Designing a minibinder against a MarR family regulator

A phenylalanine on one of the target's helices marked the site, its aromatic ring sharing the surface with valines, alanines and a number of polar and charged side chains. The target was a DNA-binding transcriptional regulator of the MarR family, from Rhodanobacteraceae, and a 75-residue minibinder met it with two helices. Every structure and binding outcome here was predicted by computation, and none came from an assay.

Target sequence: MKHLSPTEASRIMFALLQKVRTSTGGGGQLSLAATATLFAAMKNPGELQFDLVKEVGGVTAAAISRQIDVLDGNTKTKAGESIPRLLQRNRANTSRVNNQIDLTPEGEAFAKEFAEYMNTLLERATR

Starting binder: GREERERELKKFLEKQFRDAGEYSASLDSKDKAKDVILKAYEFVKYKLEEAGASEELFELLDENYDYYLNKVKNR

Here is the predicted structure of the unmutated complex.
């Protein structure tokens, strides 16, 4: 297994962060907190919100709710340049408020595009 | 020890509700604002149960819930 140098890892991470900024719209307005929440949800689609809060760590349930509201395109939110709706809430059987957090079709497309781009970067780095 | 754990759980509880109060105040929808407070309540309750917290902390939980819920209801 080939390991990346610190410089190679940094180049890949920089490119991936730029991909997130350009692919989520809003002139790169997606915060680090929202980005972390997005990827926490993407790695285990359908996960309960409280599990996301625990996984992100060091955050409150309200902070995660705020990030999910950004990512699910709440129609009552006054958004100038909209971020594509990447997540959606679904009611879980066990709690009205501990929602299941799923990807939207747009979120699934983003996840696929992100993975394809990452694979391209890794192939270039390991050639 | 137990006293240190109880102190940290109290700080955790207070931070959860402070942030929930701030976010709920920013929301136009009372229903969504109430849900924010309820989420904080259920998450803190879950963590207190997991930790085996004292009855005093569960009483503090109910007090914070009532306080913040009433703020949403009365705006």
């Amino acid at each position: 297994m080939k390991h990346l140098s610190p410089t190679e890892a940094s180049r890949i991470m920089f490119a991936l962060l730029q991909k997130v900024r350009t692919s989520t719209g809003g002139g790169g307005q997606l915060s680090l907190a929202a980005t972390a929440t997005l990827f926490a949800a993407m790695k285990n689609p359908g996960e309960l919100q409280f599990d996301l809060v625990k996984e992100v760590g060091g955050v409150t349930a309200a902070a995660i709710s705020r990030q999910i509201d950004v990512l699910d395109g709440n129609t009552k939110t006054k958004a100038g340049e909209s971020i594509p709706r990447l997540l959606q809430r679904n009611r879980a059987n066990t709690s009205r408020v501990n929602n299941q957090i799923d990807l939207t079709p747009e979120g699934e497309a983003f996840a696929k595009e992100f993975a394809e781009y990452m694979n391209t970067l890794l192939e270039r780095a390991t050639r | 020890g137990r006293e240190e754990r109880e102190r940290e759980l109290k700080k955790f509880l207070e931070k959860q509700f402070r942030d929930a109060g701030e976010y709920s105040a920013s929301l136009d929808s009372k229903d969504k604002a109430k849900d924010v407070i309820l989420k904080a309540y259920e998450f803190v309750k879950y963590k207190l149960e997991e930790a085996g917290a004292s009855e005093e902390l569960f009483e503090l939980l109910d007090e914070n819930y009532d306080y913040y819920l009433n703020k949403v209801k009365n705006r």

Each step made one replacement in the template, meaning the best design so far.

1. We begin on the binder's first helix, with Y23K. The tyrosine lay against target S65 and R66 and hydrogen-bonded to D69. Predicted binding was greatly reduced, and the variant had no reliable pose. Lysine probably could not replace the ring's packing, and it brought a positive charge near R66.

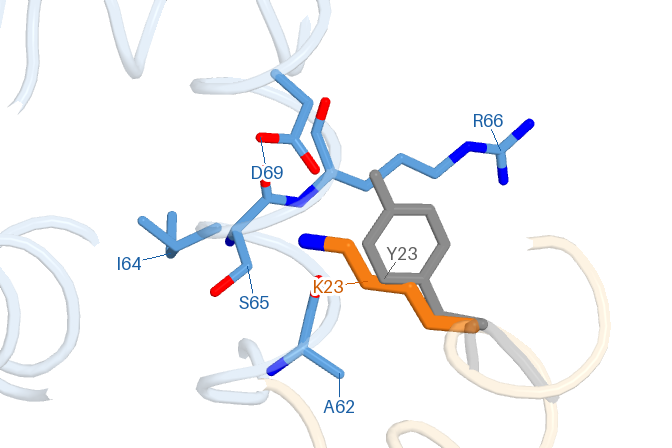
Y23K overlaid on the template's pose, with the old side chain gray, the new one orange, and target residues including S65, R66 and D69 blue. Dashes in these pictures mark polar contacts in a single prediction; the description keeps to bonds found in a majority of the models.

2. On the second helix, E42Q turned an acid into an amide where the binder touched target F50 and V97. Predicted affinity decreased sharply, and no dependable complex emerged. Since the shapes are so similar, the charge may have mattered, although the glutamate had shown no salt bridge.

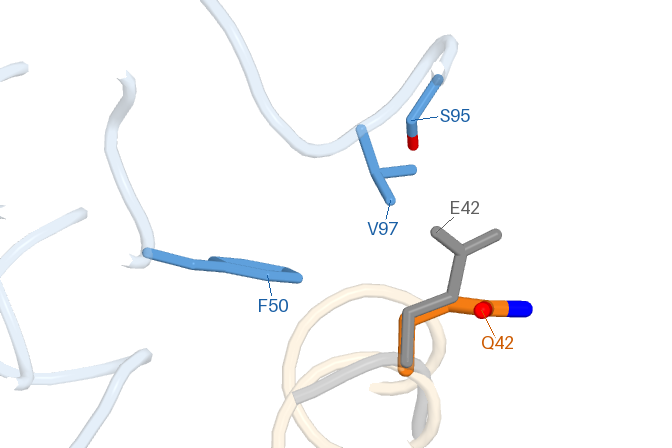
E42Q beside target F50, S95 and V97.

3. E42K reversed the charge at that same spot against target F50 and V97. This variant was far less likely to bind, by the model, and its placement was uncertain. Together, the two replacements suggested a preference for a negative side chain here.

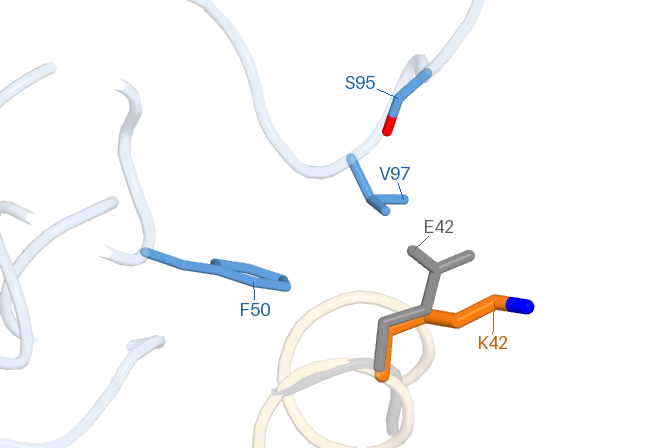
E42K with target F50, S95 and V97.

4. F43K replaced a second-helix ring nestled among target F50, V53, K54 and A61. The result was expected to be a much weaker binder, with no trustworthy pose. Presumably a charge was costly to bury in this largely nonpolar patch, especially beside K54.

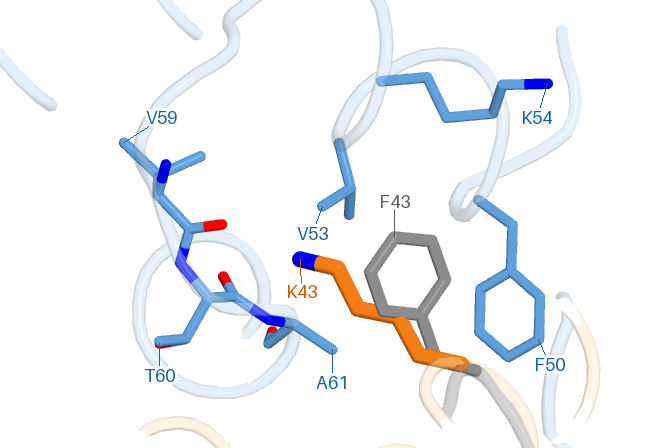
F43K overlaid on the template's pose, among target F50, V53, K54 and A61.

5. Back on the first helix, D19Q changed an aspartate that touched and hydrogen-bonded to target T60. Predicted binding was reduced. The new contacts could not be established, but a short carboxylate may have met the threonine's hydroxyl better than a longer, neutral amide.

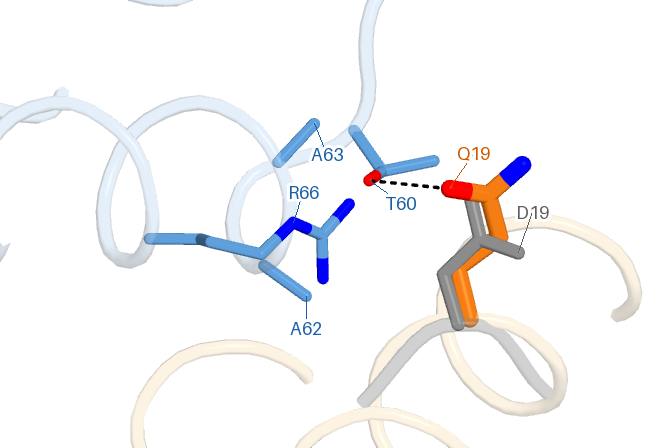
D19Q near target T60, A62, A63 and R66.

6. Nearby, Q16M replaced a glutamine that rested on target T60 and hydrogen-bonded to the backbone of A61. Predicted affinity fell steeply, leaving the pose unresolved. Methionine has similar reach but no amide, so losing that hydrogen bond was a plausible cause.

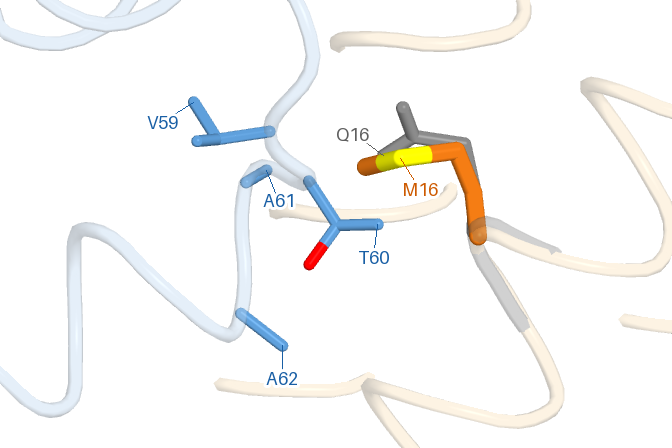
Q16M overlaid on the template's pose, beside target T60 and A61.

7. K32E reversed the charge of a second-helix lysine that only grazed target N74. By the model, binding became much less likely, and no convincing pose was found. So faint a contact did not explain the result, though repulsion from target D69 was one possibility.

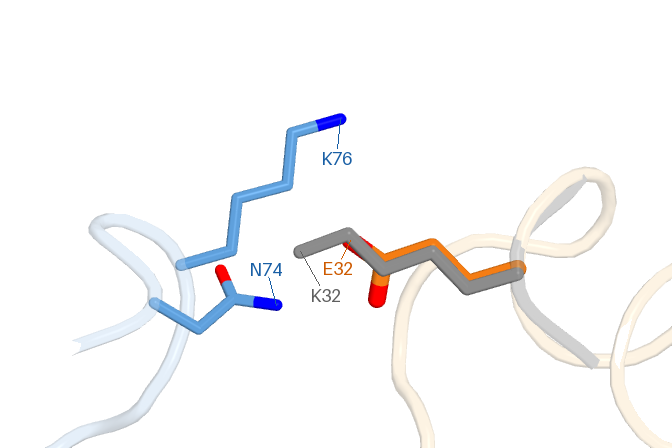
K32E overlaid on the template's pose, near target N74 and K76.

8. Q16V put a short, branched side chain where glutamine had reached target T60 and the A61 backbone. Predicted binding was strongly reduced, without a reliable arrangement to inspect. Both nonpolar replacements at this position thus pointed to a need for the amide's hydrogen bond.

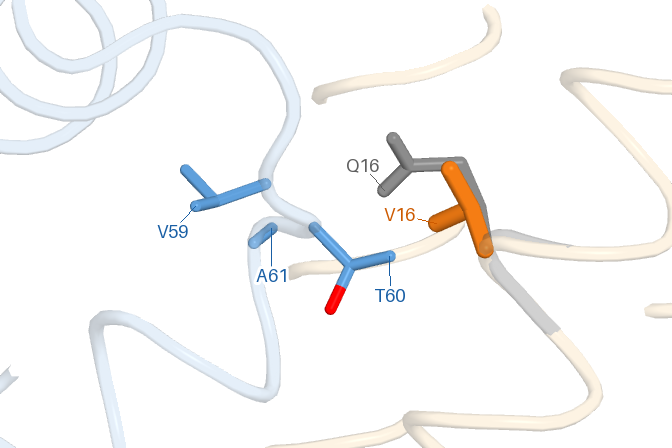
Q16V overlaid on the template's pose, next to target V59, T60 and A61.

9. K32H revisited the lysine that brushed target N74. Predicted affinity increased greatly, and this design became the template. The histidine hydrogen-bonded to target D69, while binder K39 traded its hydrogen bond to target Q49 for packing and bonded to the backbone of V97. A compact hydrogen-bond donor apparently suited D69, which flexible lysine had not engaged and glutamate would tend to repel.

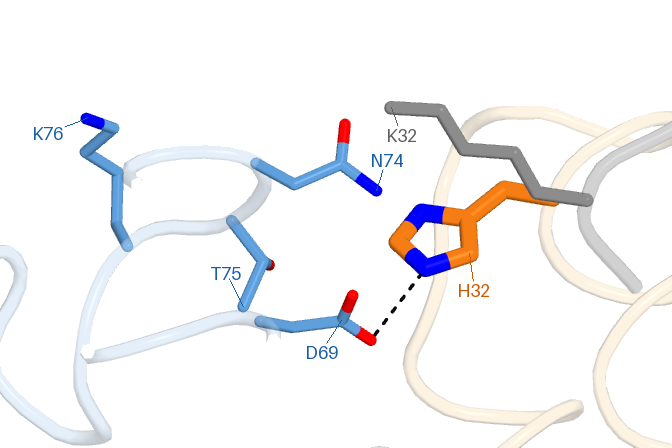
K32H with target D69, N74, T75 and K76.

10. K39E changed that second-helix lysine, which now lay against target Q49 and V97 and hydrogen-bonded to N99 and the V97 backbone. Predicted binding was improved, and E39 joined H32 in the template. The glutamate still touched V97, hydrogen-bonded to target Q49 and S65, and formed a salt bridge with R89. Offering this arginine an opposite charge probably helped. Elsewhere, binder D35 paired with target R96 and binder E42 bonded to target S95, while binder Y23 lost its contact with S65.

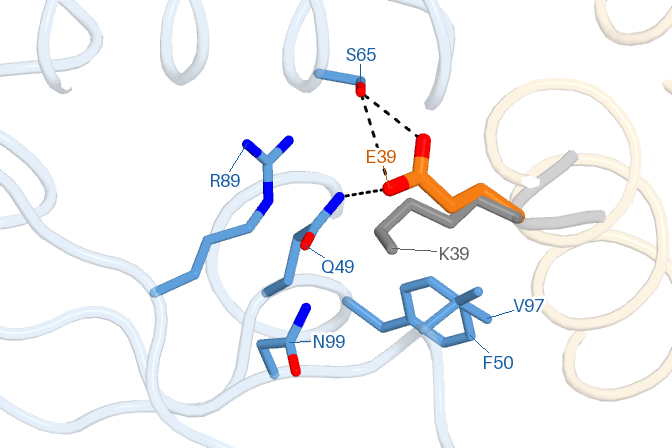
K39E among target Q49, S65, R89, V97 and N99.

11. D35E lengthened the second-helix acid that paired with target R96 and touched V97. Predicted binding was essentially unchanged, so the template kept its aspartate. The glutamate paired with target R91 instead, and binder E42 lost its bond to target S95. One salt bridge seemed roughly to compensate for the other.

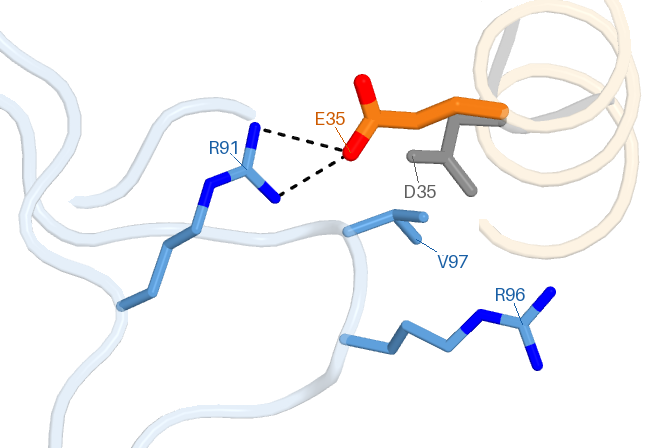
D35E near target R91, R96 and V97.

12. Y23I returned to the tyrosine, still against target R66 and bonded to D69. This design was expected to be a far weaker binder. Isoleucine touched target A62 and A63, and the pose shifted: binder K15 left target T60, and the hydrogen bonds from binder D19 to T60 and binder H32 to D69 disappeared. Taken with Y23K, this suggested that the ring and its hydroxyl helped position both helices.

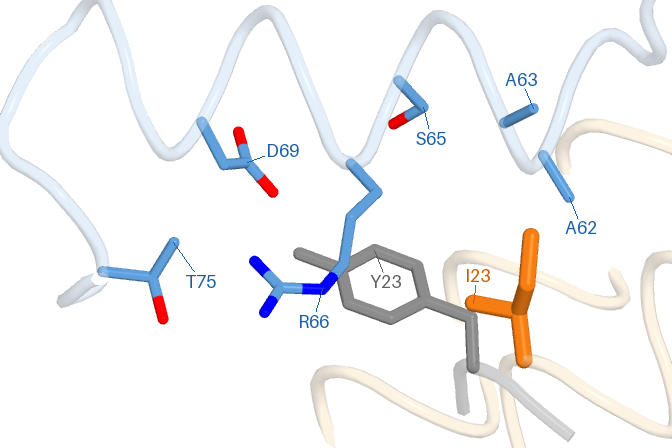
Y23I with target A62, A63, R66 and D69.

13. K15R exchanged one positive side chain for another where the first helix leaned on target T60. Predicted affinity stayed about level, and the template was retained. Arginine kept that contact and added a hydrogen bond to the backbone of target G58, perhaps worth little in competition with water.

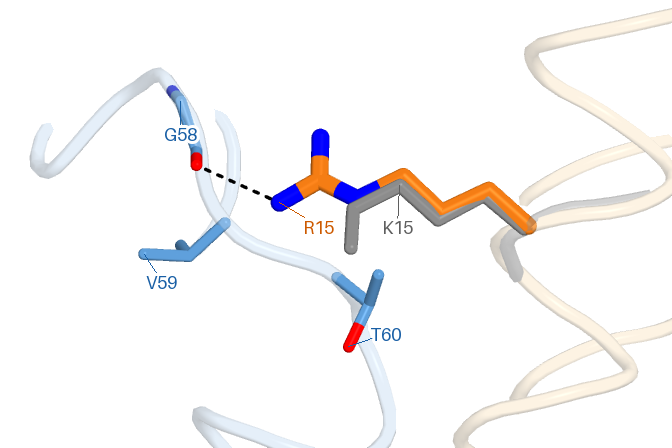
K15R beside target G58, V59 and T60.

14. F43L placed a smaller nonpolar residue where the ring met target F50, V53, K54 and A61. The variant was about as likely to bind, by the model, and was not carried forward. Leucine kept those contacts except for K54, which also lost its links to binder Y46 and E50. Set beside F43K, this implied that nonpolar character mattered more than aromaticity.

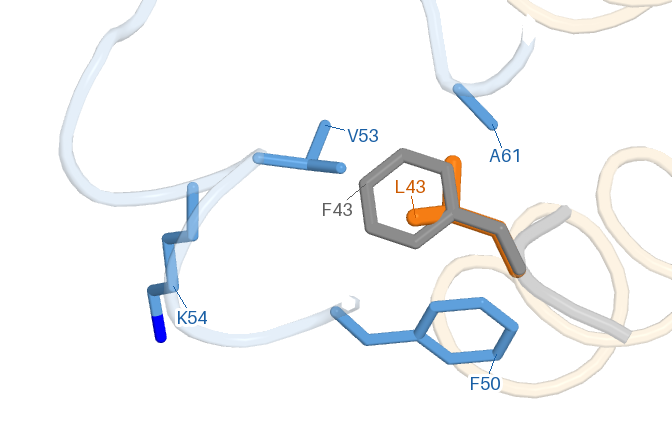
F43L among target F50, V53, K54 and A61.

15. L48F enlarged a second-helix residue that had no persistent contact with the target. Predicted binding was much the same, and leucine stayed. The phenylalanine found no lasting partner either, which likely explained the indifference.

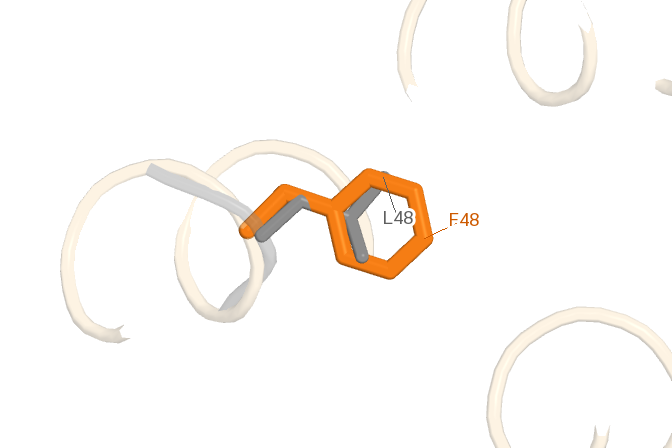
L48F, with no target residue close enough to draw.

16. E39S shortened the glutamate that bonded to target Q49 and S65, paired with R89 and touched V97. A large decrease in predicted affinity followed. Serine only skimmed target Q49, A61 and S65. Some packing appeared elsewhere, but binder E42 lost its bond to target S95, and binder Y46 and E50 lost their polar links to target K54. Merely removing the original positive charge was apparently insufficient; glutamate's reach and negative charge seemed to count.

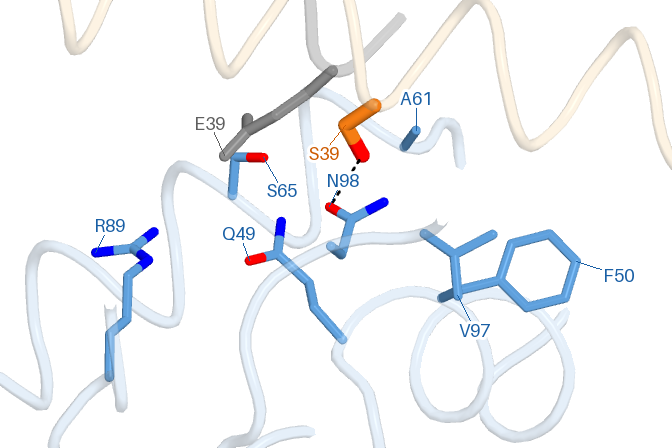
E39S with target Q49, A61, S65, R89 and V97.

17. K30L made a second-helix position nonpolar where lysine had no stable contact with the target. Predicted affinity hardly moved, and the template stood. Leucine likewise made no sustained contact, so the position probably contributed little to the interface.

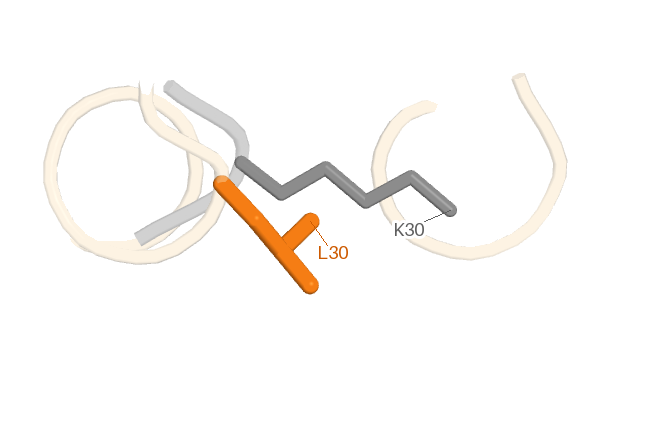
K30L, with no target residue near enough to appear.

The best design carried K32H and K39E. It had a confidently modelled interface and was expected to be a much stronger binder than the starting design.

Final binder: GREERERELKKFLEKQFRDAGEYSASLDSKDHAKDVILEAYEFVKYKLEEAGASEELFELLDENYDYYLNKVKNR

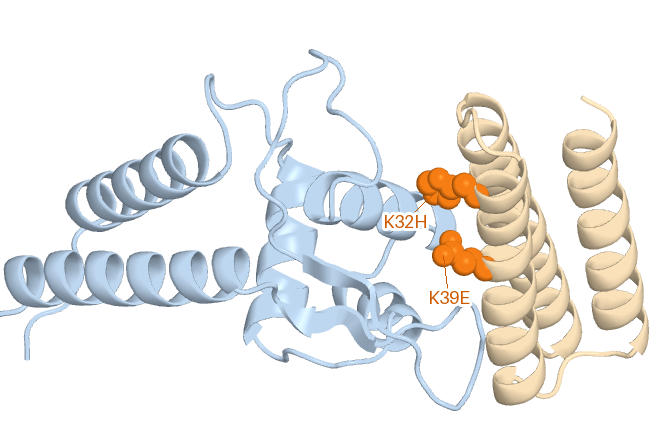
The whole final complex, with the target pale blue, the binder pale orange, and the side chains that differ from the start as orange spheres.

So what did this target want? On the binder's first helix, the predictions favored an amide at 16 for the backbone of target A61, a short acid at 19 for target T60, and tyrosine at 23 against target R66 and D69. On the second, they favored histidine at 32 for target D69, glutamate at 39 for target Q49, S65 and R89, and glutamate at 42 beside target F50, S95 and V97. Position 43 called for a nonpolar side chain, either phenylalanine or leucine, against target F50, V53 and A61.

Conservative replacements at binder positions 15 and 35 were tolerated without gain, as were those away from the interface at 30 and 48. The predictions argued against putting a positive charge in the nonpolar patch, making 16 hydrophobic, removing the ring at 23, placing an acid at 32, or giving up the acids at 19, 39 and 42.